# Side-chain changes at a nanobody interface with HNS binding protein

The starting design was a 118-residue nanobody (VHH) modelled against a largely helical surface of HNS binding protein. All structures were predicted, and every statement about binding was inferred from them rather than measured.

Target sequence: MAKTLKCDVNFGLTIVVNSESEKGLEAARDLARVALKHNPDEAKGEQKFLLEAFASERTTEQLLELIIRKGVRELVREELERELNNDETSTTVGNIKVTFEAREESVPADPDAYLQREV

Starting nanobody: ELQLVESGGGLVQAGGSLTVSCAASGRISDIFLMGWSRQAPGKERELVAVINFFGVTKYADTVKGRFTISRDNAKNTLYLQMNSLKPEDTAMYYCAASESKFFLFRYWGQGTQVTVSG

Co-folded model of the target and the binder:
């Protein structure tokens, strides 16, 4: 009779984003807003989700958290399933929970904030 | 895994023009963001031009109106056309790409030197 093992894995990460990557993120946000303004229906699926997230009223930190959460979840799933599936084992990775430490403060949404974005 | 190789750098007189190229080992049409950065000795890298998946572009104020980023998806090549070059444009020019999975410039070339004299 085969054995089935279920485990929970927890570990921490410290991610440092340099200033060039932050500037790249800001540029990508501007480009997403232009793309959605002119061609709102061209993107689909994951690309549309990312464009909308980039164009949103999220802070830079909130957007980085969204991107990093998405990327870490995908990377961990892909690598674990690839490395832990072979002739002897079959592995399925369940829900991957990524949490960020609480922020000191979040600025309340300003209903006019997105109107300040200039083309 | 994407590999990027820059070429086309060289010495050019102030006021002149130069095009640098970035050859990619895979399809670039699906890459969420590509761009050019430059680094002069003793300075931080500066992002000078970016182009997204839909071909929308953005430029640093220091190069706006003088530089043009473009891509050729059939050749998997990114270009930077540099016009009206100034001595302060002297730098190592790097091609960069960001996948949608992580939005960070994960792929960098080794760079091509552009030197503007006079």
């Amino acid at each position: 009779m085969a054995k089935t093992l279920k485990c929970d894995v927890n570990f921490g990460l410290t991610i440092v984003v340099n200033s060039e990557s932050e500037k790249g993120l800001e540029a990508a946000r501007d480009l997403a807003r232009v793309a959605l303004k002119h061609n709102p229906d061209e993107a689909k699926g994951e690309q549309k989700f990312l464009l909308e997230a980039f164009a949103s009223e999220r802070t830079t930190e909130q957007l980085l958290e969204l991107i990093i959460r998405k990327g870490v979840r995908e990377l961990v799933r892909e690598e674990l399933e690839r490395e832990l599936n072979n002739d002897e084992t079959s592995t399925t990775v369940g829900n991957i929970k990524v949490t960020f430490e609480a922020r000191e403060e979040s600025v309340p949404a300003d209903p006019d904030a997105y109107l300040q974005r200039e083309v | 895994e994407l590999q990027l190789v820059e070429s086309g750098g060289g010495l050019v007189q102030a006021g002149g023009s130069l095009t640098v190229s970035c050859a990619a080992s895979g399809r670039i049409s699906d890459i969420f963001l590509m761009g050019w950065s430059r680094q002069a000795p003793g300075k931080e890298r500066e992002l000078v031009a970016v182009i997204n998946f839909f071909g929308v572009t953005k430029y640093a104020d220091t190069v706006k109106g003088r530089f043009t980023i473009s891509r050729d998806n059939a050749k998997n090549t990114l270009y930077l056309q540099m016009n009206s070059l100034k001595p302060e444009d002297t730098a190592m020019y790097y091609c960069a790409a960001s996948e949608s999975k992580f939005f960070l410039f994960r792929y960098w070339g080794q760079g091509t030197q552009v030197t503007v004299s006079g």

Residues are numbered sequentially along each chain, without an antibody numbering scheme. The nanobody's CDR3 placed F102 and F103 against a mostly nonpolar target surface that included L25, F54, I67 and L75, while F32 of CDR1 met target L50, L51 and F54. CDR2 covered the region around target L31, and the framework reached target E20. Salt bridges joined binder K58 to target D30 and binder K101 to target E78.

Each variant was made from, and compared with, the best design so far, termed the reference.

## 1. F103P

In CDR3, F103 lay against target G24, L25, A28, F54 and I67. With proline in its place, the variant ranked far higher and became the reference.

P103 retained only target F54 and I67, but binder S100 gained a backbone hydrogen bond to target K70, and binder V50 reached target A27. Removing the bulky ring may have let the loop settle more comfortably against the helices.

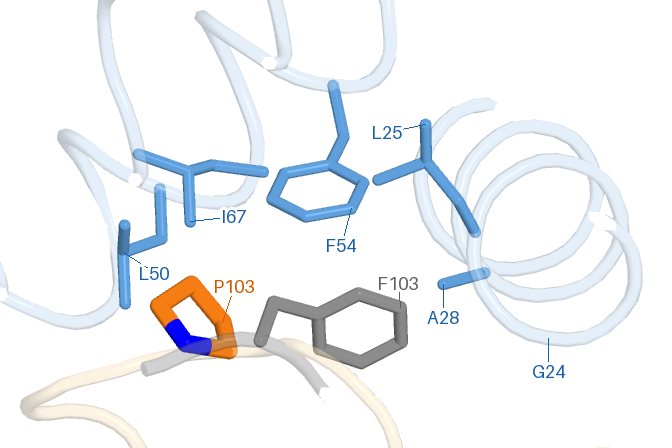
F103P, with the old side chain in gray, the new one in orange, and target G24, L25, A28, L50, F54 and I67 in blue. Each close-up shows one of several predicted models, with close polar atoms joined by dashes; the discussion ignores those that don't recur across predictions.

## 2. L104D

The neighboring L104, which touched target L25, L64 and I67, was changed to aspartate. Predicted affinity decreased sharply.

The variant could not be placed reliably on the target. A likely cause was the cost of burying a carboxylate among aliphatic side chains that could not replace its hydrogen bonds to water.

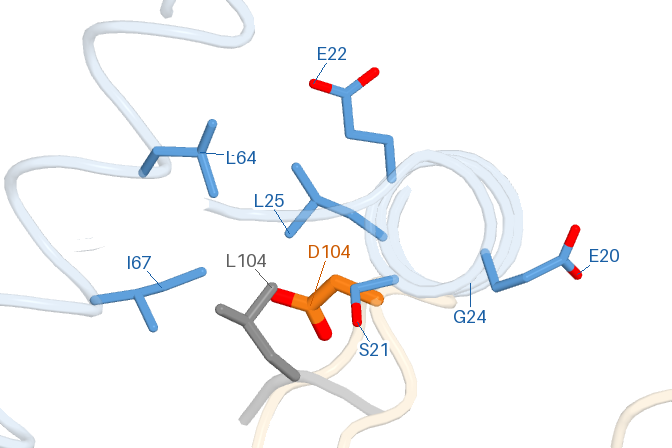
L104D laid onto the reference pose, near target L25, L64 and I67.

## 3. S100I and F105T

Two CDR3 residues were mutated together: S100, with its backbone hydrogen bond to target K70, and F105, which rested on target G24 and made a backbone hydrogen bond to S21. The calculation strongly disfavored the pair.

I100 kept its bond and added contacts with target E46, Q47 and L50, whereas T105 made no lasting contact. Either the lost packing at 105 or a branched hydrophobic group beside polar target residues could have contributed.

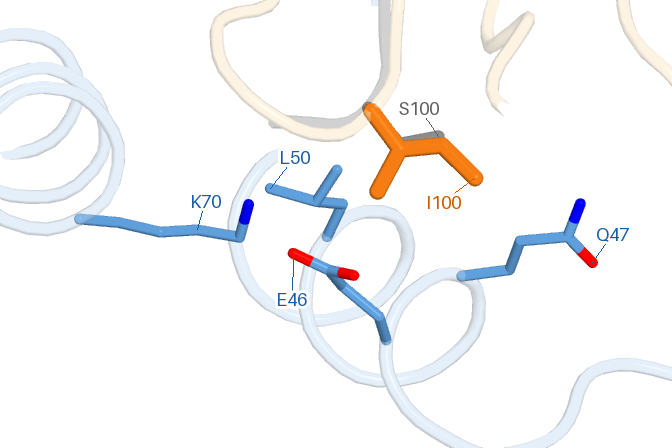
S100I with target E46, Q47, L50 and K70.

## 4. F32N and K101F

Binder F32 contacted target L50 and F54. Binder K101 paired with target E78, leaned on L75 and formed a backbone hydrogen bond to K70. With asparagine and phenylalanine at these respective positions, the variant ranked far below the reference.

No dependable binding geometry emerged. The mutations removed both an aromatic ring from a nonpolar patch and the charge needed for a salt bridge, and either loss may have mattered.

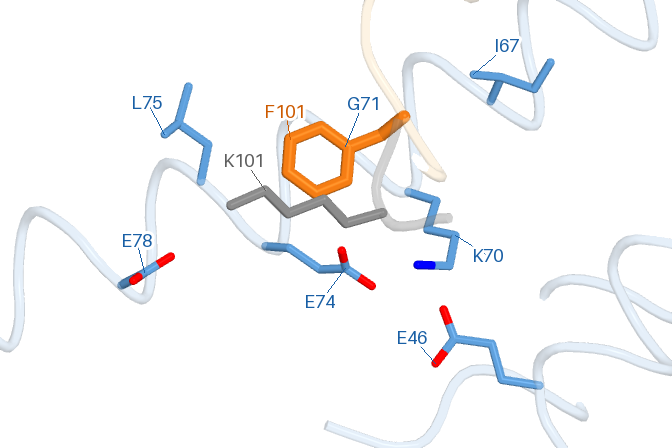
K101F with target residues including K70, E74, L75 and E78.

## 5. S100N and K101R

Asparagine replaced binder S100, and arginine replaced K101. Both original residues had backbone hydrogen bonds to target K70, and the lysine also engaged target L75 and E78. The ranking was essentially unchanged, and the reference was kept.

N100 preserved its bond and reached target E46 and L50. R101 exchanged the K70 and L75 contacts for target E74 but still paired with E78, suggesting that either basic residue suited this acidic stretch.

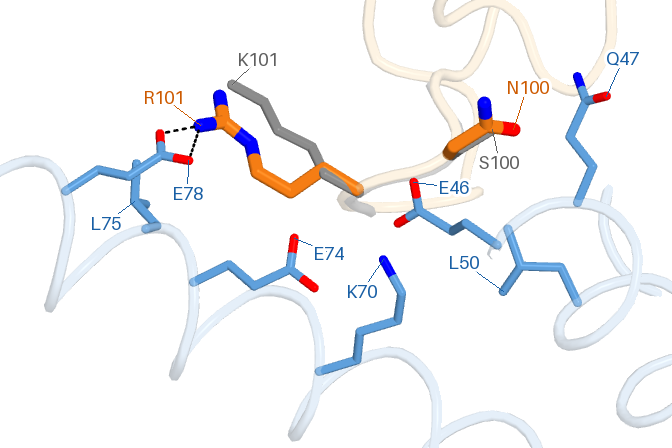
S100N and K101R among target E46, L50, K70, E74 and E78.

## 6. F54Y and S100N

The binder's own F54, in CDR2, touched target A35, N39 and E42. It became tyrosine, while S100, bonded to target K70, again became asparagine. Predicted affinity stayed about level, and neither mutation was carried forward.

Y54 added hydrogen bonds to the target backbone at N39 and A43, as well as contact with L51. N100 again met target E46 and L50. The new hydrogen bonds may only have repaid the cost of taking the hydroxyl out of water.

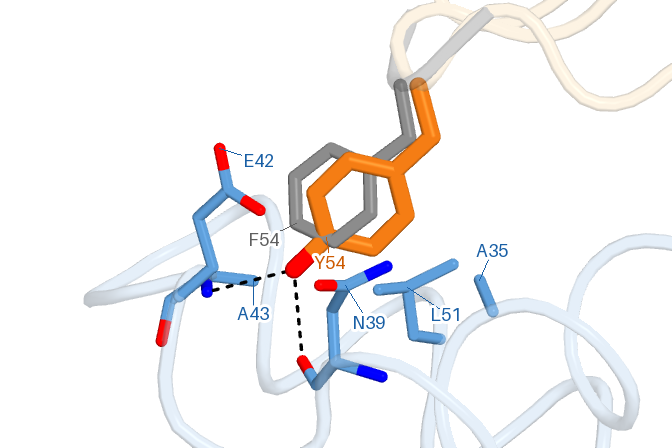
Binder F54Y beside target A35, N39, E42, A43 and L51.

## 7. F32M

Methionine was substituted for binder F32, whose ring sat against target L50 and F54. This variant ranked lower.

M32 held target L50 but lost target F54, and binder F102 drew away from target G71. Hydrophobicity alone therefore seemed insufficient at position 32, where a flat, rigid ring probably matched the target's phenylalanine better than a flexible chain did.

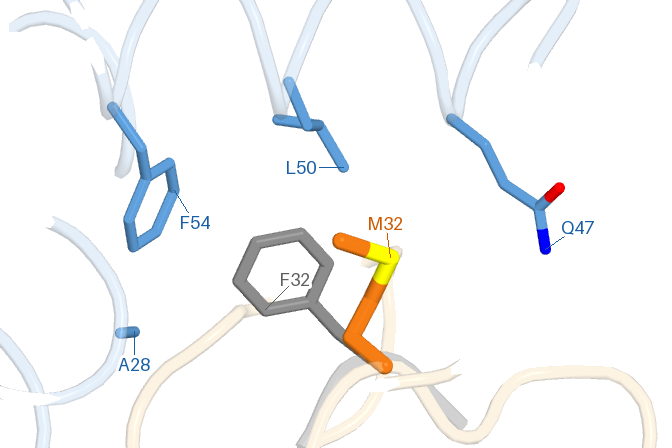
F32M facing target A28, Q47, L50 and F54.

## 8. F54P and F105Q

Binder F54, adjoining target A35, N39 and E42, became proline, and binder F105, adjoining target S21 and G24, became glutamine. The calculation showed no clear preference, so the reference stood.

P54 kept only target A35, and Q105 had no persistent partner. Elsewhere, binder N52 formed a hydrogen bond to the backbone of target L31, and binder S100 formed one to target Q47. These gains may have offset the lost packing.

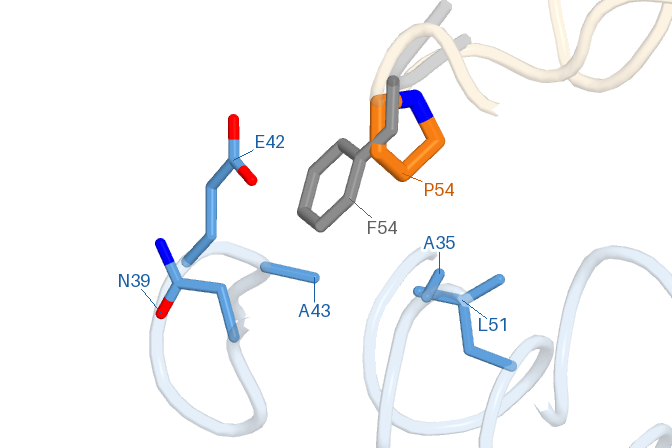
Binder F54P with target A35, N39, E42, A43 and L51.

## 9. F53L and F105N

In CDR2, F53 contacted target Q47 and L51. Its mutation to leucine was combined with asparagine in place of F105, the binder residue at target S21 and G24. Predicted affinity decreased.

L53 retained Q47 but no longer reached L51, N105 made no stable contact, and binder F54 lost target A35 and N39. Since the preceding variant had tolerated disengagement at 105, the CDR2 change was the more plausible cause, although it was not isolated.

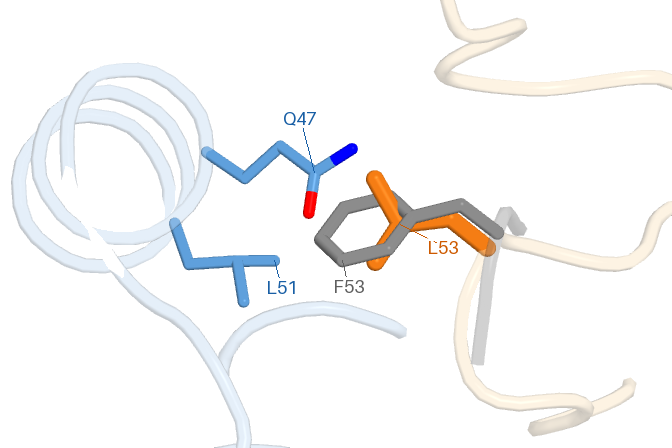
F53L next to target Q47 and L51.

## 10. L33W and F53Y

L33 of CDR1, lying over target G24 and A28, was enlarged to tryptophan, and binder F53, against target Q47 and L51, became tyrosine. The combination was heavily disfavored by the calculation.

W33 kept only A28, and Y53 only Q47. The indole may have been too large for a site so close to the target helix, or the added hydroxyl may have displaced the ring at 53 from its nonpolar partner.

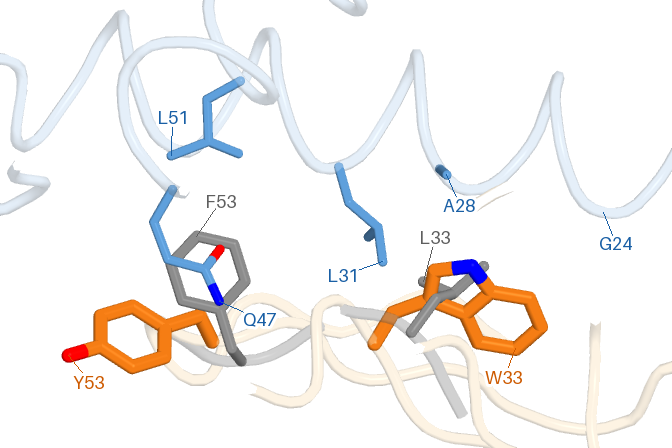
L33W and F53Y with target G24, A28, L31, Q47 and L51.

## 11. V50I and R106F

Binder V50 touched target A27 and L31, whereas R106 in CDR3 had no consistent target partner. Changing them to isoleucine and phenylalanine, respectively, gave a variant that ranked much lower.

I50 met the same residues, and F106 likewise stayed unengaged. Binder L33 lost target A28, and binder F102 traded target I68 for L75, but these modest shifts did not explain so large a decline.

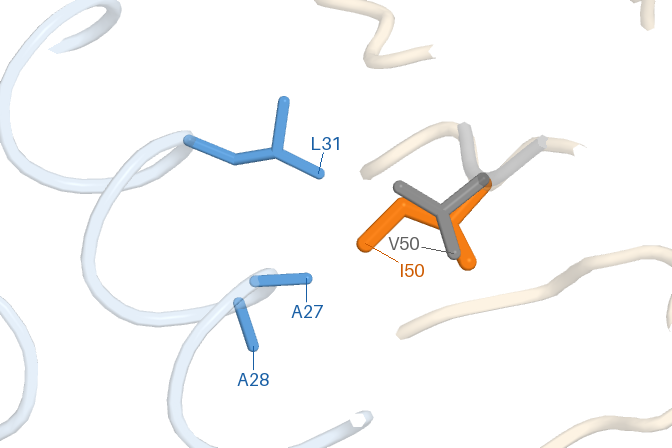
V50I beside target A27, A28 and L31.

## 12. F54L and P103A

Leucine replaced binder F54 at target A35, N39 and E42, and alanine replaced binder P103 at target F54 and I67. The variant ranked alongside the reference and was not adopted.

L54 retained only target E42, while A103 touched target L50 and F54. The apparent tolerance of alanine suggested that the earlier gain at 103 owed more to small size than to the rigidity of proline.

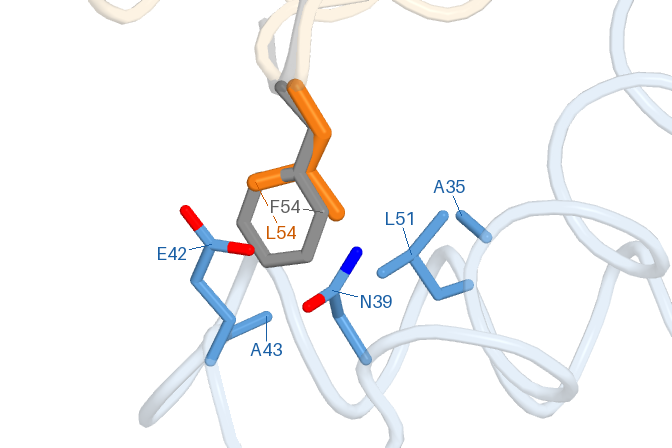
Binder F54L near target A35, N39, E42, A43 and L51.

## 13. K101R and F105L

Binder K101, which engaged target K70, L75 and E78, became arginine, and binder F105, at target S21 and G24, became leucine. Little changed in predicted affinity, leaving the reference in place.

R101 maintained the backbone bond and salt bridge while shifting from target L75 to E74. L105 reproduced the phenylalanine's contacts, implying that they did not require an aromatic ring.

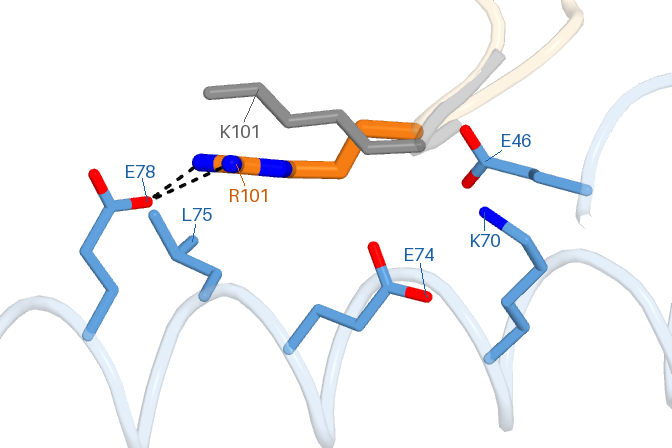
K101R with target E46, K70, E74, L75 and E78.

## 14. F53L and F105W

Leucine again replaced binder F53 at target Q47 and L51, this time with tryptophan replacing binder F105 at target S21 and G24. The calculation disfavored this variant.

W105 lay against target E20 and G24 but lacked the bond to S21, and L53 once more lost target L51. Similar declines with two very different residues at 105 pointed toward the shared F53L mutation, without proving it responsible.

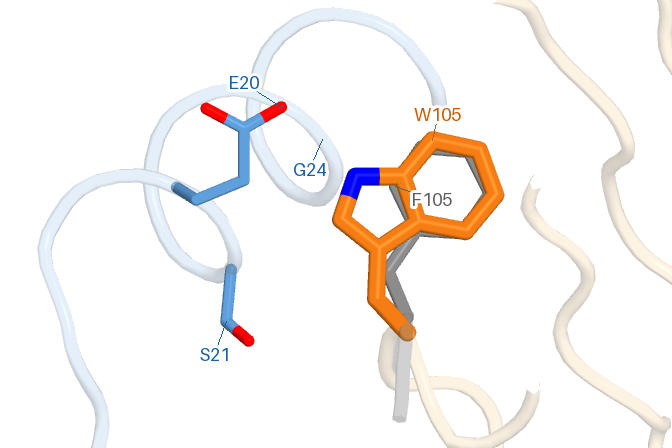
F105W alongside target E20, S21 and G24.

## 15. F32K

Lysine was introduced in place of binder F32, opposite target L50 and F54. A large decrease in predicted affinity followed.

The modelling did not settle on a trustworthy pose. Lysine presumably combined the loss of aromatic packing, already seen with methionine, with the penalty of bringing a charge into a nonpolar patch.

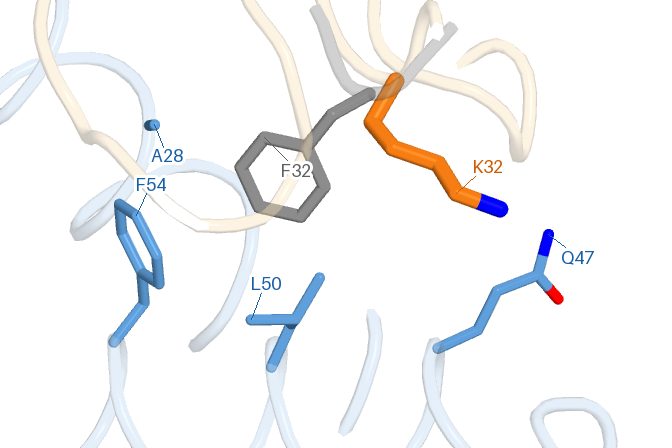
F32K laid onto the reference pose, with target A28, Q47, L50 and F54.

## 16. F32W and V56L

Binder F32, against target L50 and F54, became tryptophan, and V56 of CDR2, against target L31, V34 and A35, became leucine. The variant ranked higher and became the reference.

W32 kept its predecessor's partners and added target L51, while L56 touched the same residues as valine had. Binder F54 exchanged target N39 for L51, and binder V50 lost target A27 and L31. The larger side chains may have covered their nonpolar patches more fully, but their contributions could not be separated.

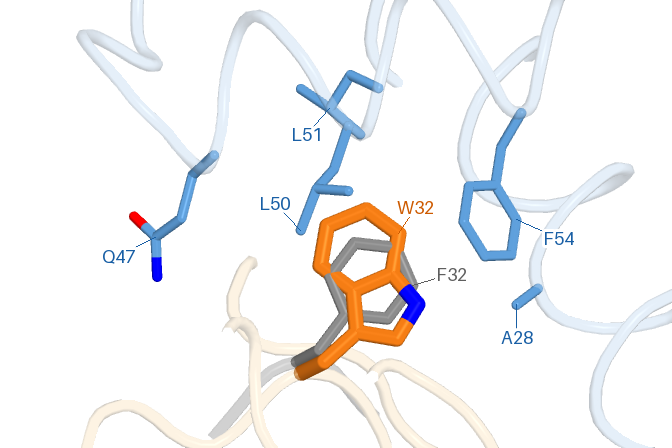
F32W among target A28, Q47, L50, L51 and F54.

## The resulting design

The best design overall carried F32W, V56L and F103P. It ranked far higher than the starting nanobody, and its interface was predicted with moderate confidence.

Final nanobody: ELQLVESGGGLVQAGGSLTVSCAASGRISDIWLMGWSRQAPGKERELVAVINFFGLTKYADTVKGRFTISRDNAKNTLYLQMNSLKPEDTAMYYCAASESKFPLFRYWGQGTQVTVSG

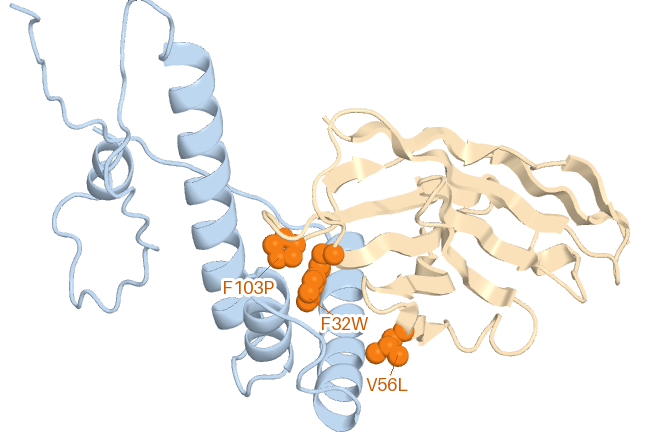
The final complex, with the target in pale blue, the binder in pale orange, and the side chains introduced by F32W, V56L and F103P as orange spheres.

## What the predictions favored

The predictions favored a closely fitted hydrophobic interface bordered by polar contacts. Binder position 32 was best served by an aromatic ring against target L50, L51 and F54, position 103 by a small residue such as proline, and position 104 by leucine rather than aspartate against target L25, L64 and I67. Evidence from paired mutations also supported keeping binder L33 and F53, and placing leucine at 56 alongside W32. Lysine or arginine at 101 preserved the salt bridge to target E78. Binder positions 54 and 105 accepted several side chains in particular combinations.

The clearest change to avoid was introducing charge at the nonpolar sites, as in F32K and L104D, followed by giving up the ring at 32. The pairs S100I with F105T, L33W with F53Y, and V50I with R106F were also strongly disfavored. Extra bulk or extra contacts did not reliably increase predicted affinity, which appeared to depend on matching each side chain to the space and polarity of its site.